How do you hold on to a protein surface that is part grease, part backbone and part positive charge? Our target, a plasmid stabilization system protein from Deinococci, offers hydrophobic side chains on a strand and two helices, with lysines and arginine close by. A binder has to cover the nonpolar patch while accommodating the polar groups around it.

Here is the target: MAYTLAISKRVGKDMAGLPKEARERIIEKLKELANEPFAPGTIKLKGEASYRVRVGDYRIVFDVDTKTQTITVLAVGDRKDIYKR

And here is our starting minibinder, 75 residues long: EEEEEEEAEVLVEFIESLLEINGEEDVPFSQIVSFLKSMGYSKRTRYLLARRLARRRGVSASEFAEVAKKIEKEE

Computed backbone of the complex, before any changes:
Amino acid sequence: MAYTLAISKRVGKDMAGLPKEARERIIEKLKELANEPFAPGTIKLKGEASYRVRVGDYRIVFDVDTKTQTITVLAVGDRKDIYKR
Amino acid sequence: EEEEEEEAEVLVEFIESLLEINGEEDVPFSQIVSFLKSMGYSKRTRYLLARRLARRRGVSASEFAEVAKKIEKEE
């Protein structure tokens, strides 16, 4: 059952700062998440509705709303930088 | 300038990918522009993205002109 992807403005800037190969891998992962947001590898963050997955050296942070079947991508980036603003 | 153009191309590719994932390849072009606004992009960025998207999709000059007017009138 496919989820609808939404993004925040931050994500556009995050993507622009990544190498092309990383962007392509992240897009492939987003396609997988839309089909299975809770597949193995999805990690829930600290009691928030937020989750993360790993893509090589990068992470995608996102929310899942199962009622509306929407995934909102909150951040993408290198694991060292993803929690910085 | 050149940096701004490269950023816009990256964003357009990303947006096209999101639309494909969402099954929204066939939504009216005007709805794509509303999507861009909802992401919080400036008028200039929305215009640049919309122009690139229109070229990629083969949107008519008249349809793009309608979209460009909407962007200009937004705030």

Every structure and every change in binding you will see is a computer prediction, with nothing measured at the bench. The binder lays its first helix across the patch, while the end of its second helix meets the target's I7 to K9 stretch. Mutations always refer to the binder, and each candidate is made from, and compared with, the best design so far, which I'll call the template.

## Candidate 1

We begin with N22R+M39K. N22, in the first helix, touches the target's T4 and L5 and hydrogen-bonds to the L5 backbone. M39, in the second, rests on target I7 and makes a backbone hydrogen bond with target K9.

This variant is predicted to bind far worse than the template, with no reliable bound structure. Losing the asparagine's bond could explain that, as could putting a positive charge near target K9.

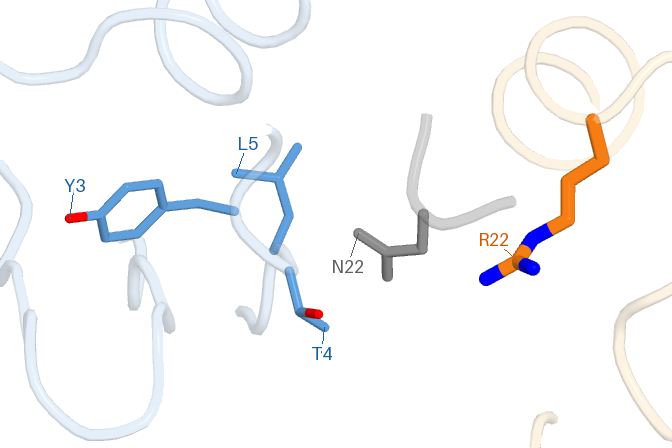
N22R, laid onto the template's pose near target Y3, T4 and L5, with the old side chain gray, the new one orange and target residues blue. The close-ups each come from a single predicted structure, whose polar contacts are dashed; some don't hold up in repeat predictions, and the text doesn't count them.

## Candidate 2

Now take M39I alone, changing the side chain that lies on target I7.

My read is a probable gain in affinity. Isoleucine touches target I7, S8 and K9, although the backbone hydrogen bond does not appear in this model. A compact, branched hydrophobe may fit this loop more snugly than flexible methionine. M39I enters the template.

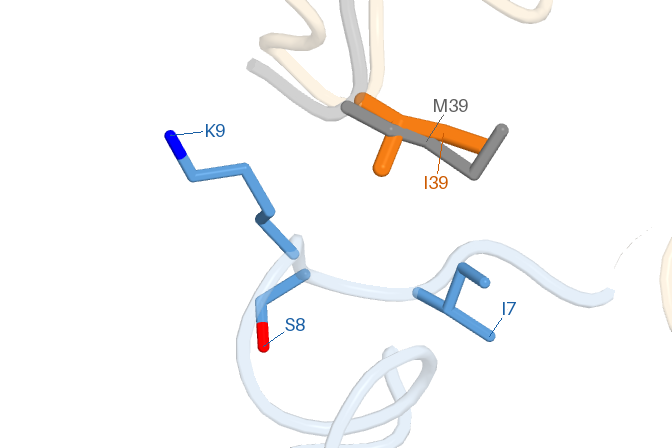
M39I beside target I7, S8 and K9.

## Candidate 3

Next comes E7R+L11M+N22W+I39L. In the first helix, E7 touches target A16, L11 covers target G12, and N22 bonds to the strand. I39 lies along the target's I7 to K9 loop.

This one is probably much looser than the template, and no trustworthy pose emerges. Tryptophan may be too large for the asparagine's place, but we cannot divide the blame among four mutations.

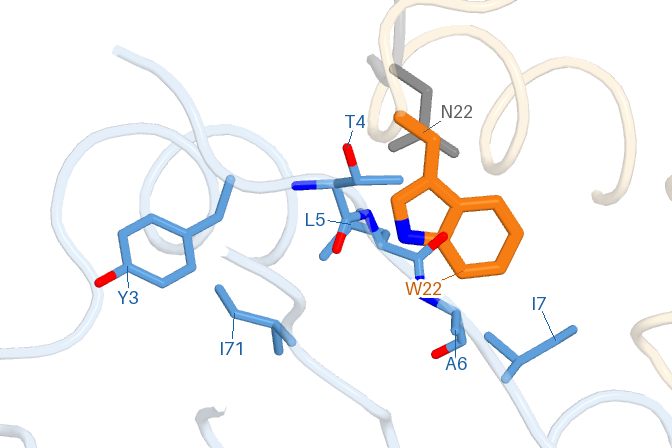
N22W, laid onto the template's pose among target Y3, T4, L5, A6, I7 and I71.

## Candidate 4

I21V removes one carbon from a first-helix residue that touches the target's L5, L30 and K31.

The variant is predicted to be a worse binder than the template. Valine keeps L5 and K31 but misses L30. Elsewhere, binder E7 shifts from target A16 to G12, binder V10 picks up target M15, and binder G40 forms a backbone hydrogen bond to target K9. I infer that these adjustments cannot replace isoleucine's reach into the hydrophobic patch.

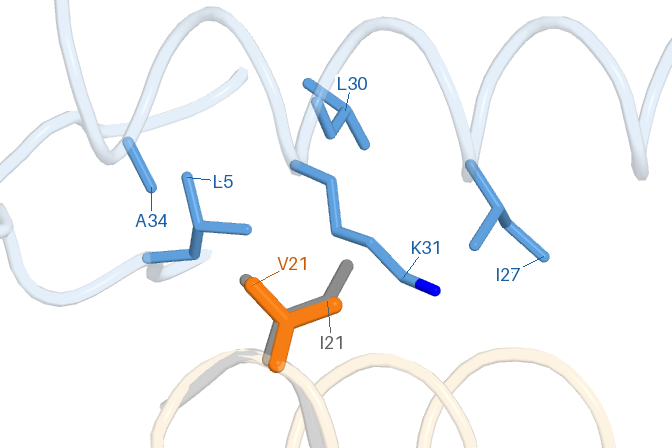
I21V with target L5, I27, L30, K31 and A34.

## Candidate 5

N22D keeps the shape of the residue bonded to the target's L5 backbone, but exchanges its amide for a carboxylate.

I read this as a large probable loss in affinity, with no dependable pose. Asparagine can donate a hydrogen bond to a backbone carbonyl, whereas aspartate cannot and brings a charge that is costly to bury. A need for that small, neutral amide would also fit the arginine and tryptophan candidates.

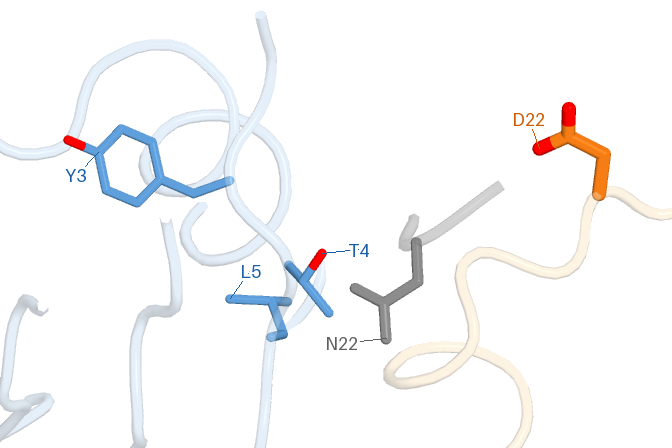
N22D, laid onto the template's pose beside target Y3, T4 and L5.

## Candidate 6

Consider V10I+F14Y+I39A+A68L. V10 touches target A16 and R23, and F14 sits among target I7, V11, M15, I27 and L30. I39 covers the target loop, while A68, in the fourth helix, has no lasting contact.

The combination is probably looser than the template. I10 keeps the same partners and L68 stays off the target. Y14 gains target G12 but loses I7 and L30, and A39 touches I7 and S8 while meeting K9 through a backbone hydrogen bond. Poorer hydrophobic packing at 14 or 39 is a plausible cause.

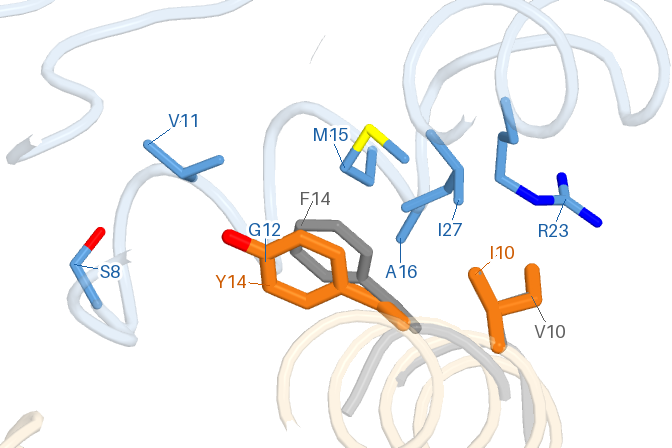
F14Y and V10I with target S8, V11, G12, M15, A16, R23 and I27.

## Candidate 7

In L18W+Y41E, we change a first-helix leucine resting on target L5 and I7, and a loop tyrosine lying against target K9.

Predicted binding is far worse than the template's, and the complex has no convincing pose. Tryptophan may crowd the strand, or glutamate, despite its complementary charge, may be a poor substitute for a ring against the lysine's carbon chain.

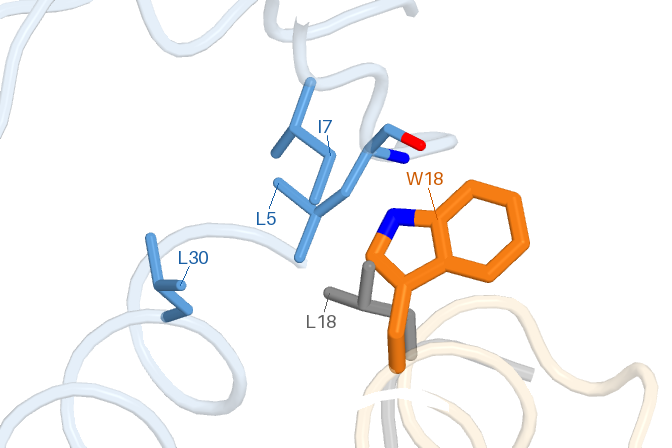
L18W near target L5, I7 and L30.

## Candidate 8

V10I+Y41F adds a carbon beside target A16 and R23 and removes the hydroxyl from the ring against target K9.

My read is that there is probably no real difference in affinity. Both residues keep their partners, suggesting that the hydroxyl is dispensable and that position 10 has some room. The template stays as it is.

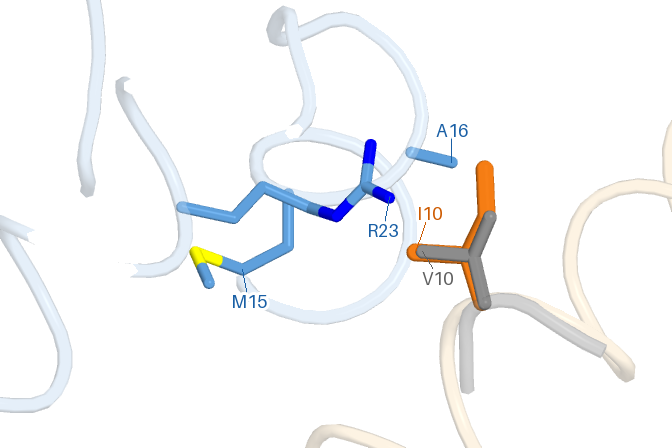
V10I beside target M15, A16 and R23.

## Candidate 9

Now we have I39Y+G40D. I39 touches the target's I7, S8 and K9, and G40, in the following loop, only grazes K9.

This pair is probably looser than the template. Y39 keeps those partners and D40 still only brushes K9, but binder Y41 loses its contact with that lysine. The larger ring, or the loss of a flexible glycine, may reshape the binder's loop.

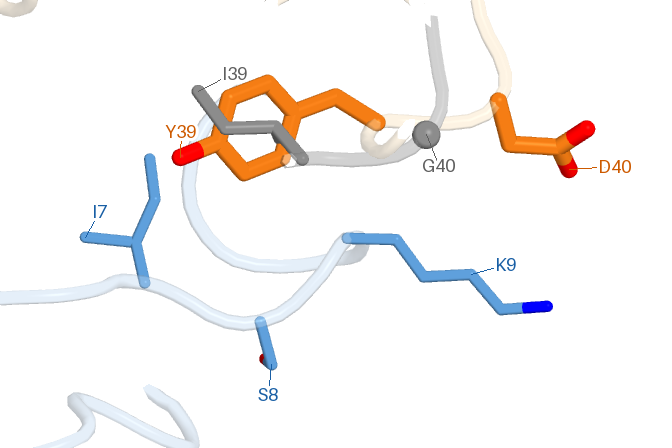
I39Y and G40D beside target I7, S8 and K9.

## Candidate 10

I39R+Y41R places arginines at two positions that both touch target K9.

The variant is expected to bind far worse than the template, and it yields no credible pose. Repulsion from the lysine and lost nonpolar packing are both reasonable explanations, though neither mutation is tested alone.

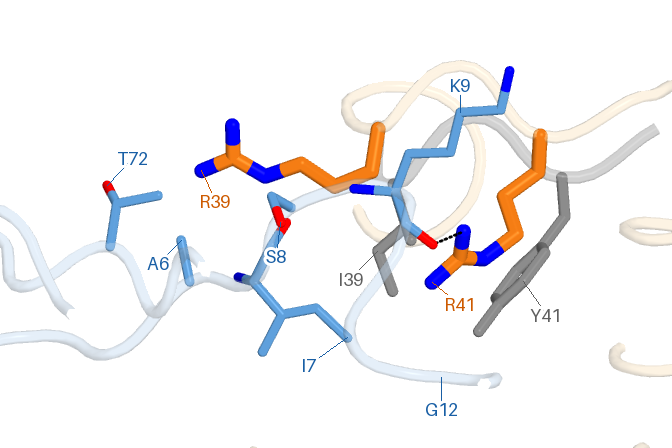
I39R and Y41R with target A6, I7, S8, K9, G12 and T72.

## Candidate 11

E7Q+L18V neutralizes the residue on target A16 and shortens the one on target L5 and I7.

Here I read a probable gain in affinity. Q7 keeps A16, V18 touches only I7, and binder F35, in the second helix, now reaches target I7 too. The smaller valine may let that ring move in, although removing the glutamate's charge could also contribute. Both mutations join the template.

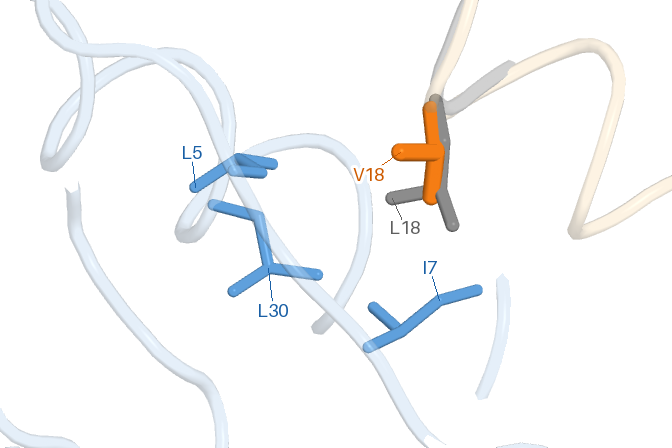
L18V with target L5, I7 and L30.

## Candidate 12

Next is E3M+Q7K+V10L+F14Y. E3, near the N-terminus, has no stable contact. Q7 touches target A16, V10 touches target A16 and R23, and F14 contacts target I7, V11, G12, M15 and I27.

This set is probably much looser than the template. M3 stays off the target and L10 keeps its partners, but K7 only skims A16 and Y14 loses I7 and V11. Both losses could matter, as could adding a positive charge near a basic surface.

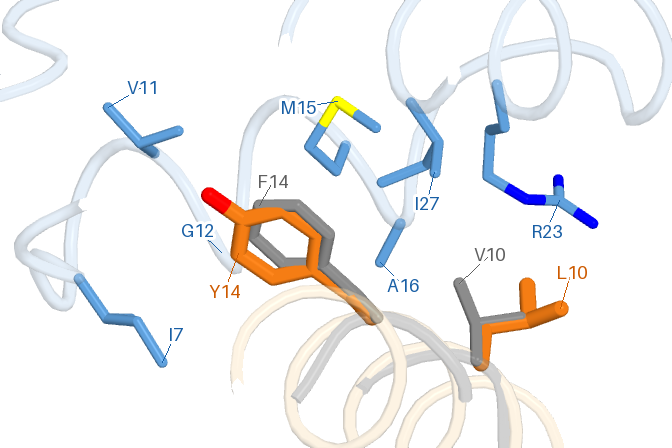
F14Y and V10L with target I7, V11, G12, M15, A16, R23 and I27.

## Candidate 13

F14Y by itself adds just a hydroxyl to the ring nestled among target I7, V11, G12, M15 and I27.

The variant is predicted to bind worse than the template. Every partner remains, so the contacts alone don't explain it. My inference is that a hydroxyl is costly to bury in these nonpolar surroundings, which fits the earlier Y14 candidates too.

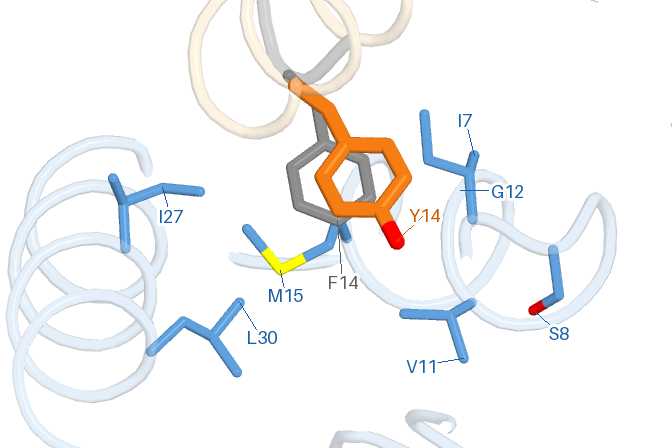
F14Y among target I7, S8, V11, G12, M15, I27 and L30.

## Candidate 14

Take E3P+V10I+E13D+K73R. V10 touches target A16 and R23, and E13, also in the first helix, just grazes R23. Neither E3 nor the fourth helix's K73 has a persistent contact.

My read is a probable gain in affinity. I10 keeps the same partners, and the other three make no lasting contact, so the interface offers no clear explanation. V10I already appeared in a pair that made no apparent difference, and no single mutation earns the credit. All four are carried forward.

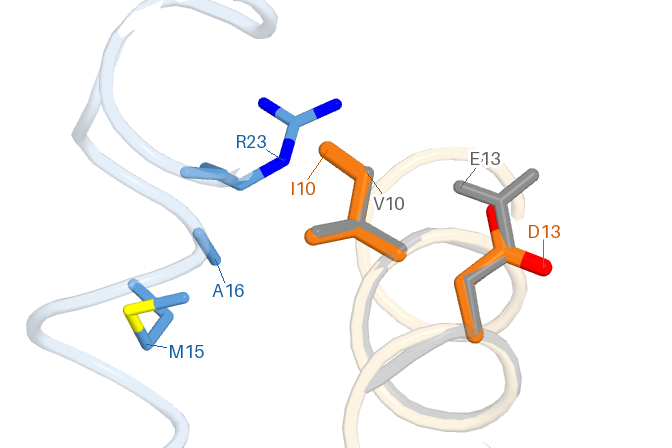
V10I and E13D near target M15, A16 and R23.

## Candidate 15

R55K swaps one positive residue for another in the third helix, at a position with no stable target contact.

It is probably indistinguishable from the template in binding. Lysine also stays off the target, as we might expect for a conservative change outside the interface, and we keep the arginine.

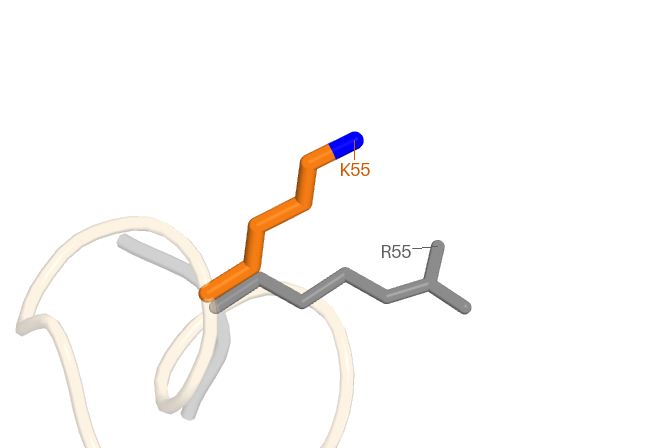
R55K, with no target residue close enough to be drawn.

## Candidate 16

F14Y+Y41F adds a hydroxyl to one ring and takes it from another. F14 touches target I7, V11, G12, M15, I27 and L30, while Y41 lies against target K9.

This variant is predicted to be a worse binder than the template. F41 keeps K9, but Y14 loses L30. Given that F14Y alone was unfavorable, it is the likelier cause.

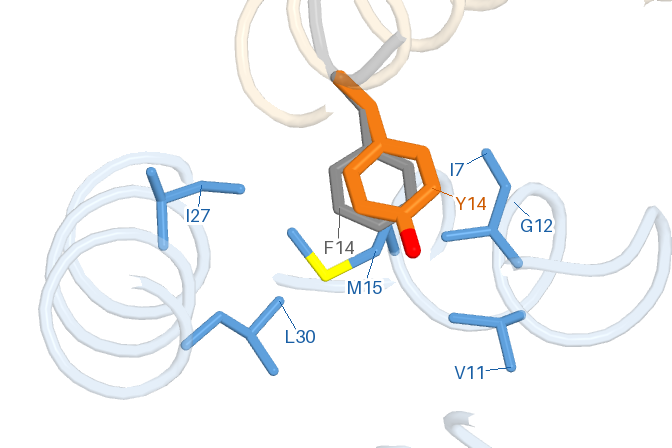
F14Y among target I7, V11, G12, M15, I27 and L30.

## What the target asks for

The best design overall is candidate 14, which carries E3P+E7Q+V10I+E13D+L18V+M39I+K73R relative to the start. It has a confidently modelled interface and is predicted to bind far better than the starting design.

Here is its sequence: EEPEEEQAEILVDFIESVLEINGEEDVPFSQIVSFLKSIGYSKRTRYLLARRLARRRGVSASEFAEVAKKIEREE

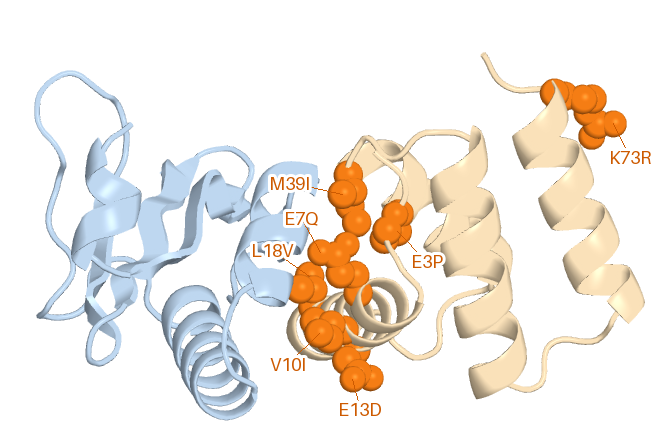
The final complex, with the target pale blue, the binder pale orange and side chains that differ from the start shown as orange spheres.

The predictions favor a closely fitted hydrophobic center. On the binder, that means phenylalanine at 14 in the pocket around target V11, M15 and I27, and isoleucine at 21 to reach target L30. Valine at 18, which arrived together with glutamine at 7, touches target L5 and I7 in the final model, with binder F35 also on I7. Binder Q7, I10, L11 and S17 extend the contact along the target's helices.

At the edges, the models favor asparagine at 22, bonded to the target's L5 backbone, and isoleucine at 39 along the target loop, where the final model again shows a backbone hydrogen bond to K9. An aromatic ring at 41 covers that lysine.

The clearest things to avoid, going by single mutations, are a hydroxyl at 14, a shorter side chain at 21 and a carboxylate at 22. With less certainty, because they came in combinations, the predictions also disfavor bulky residues at 18, 22 and 39, positive charges at 7 and 39, and either charge at 41.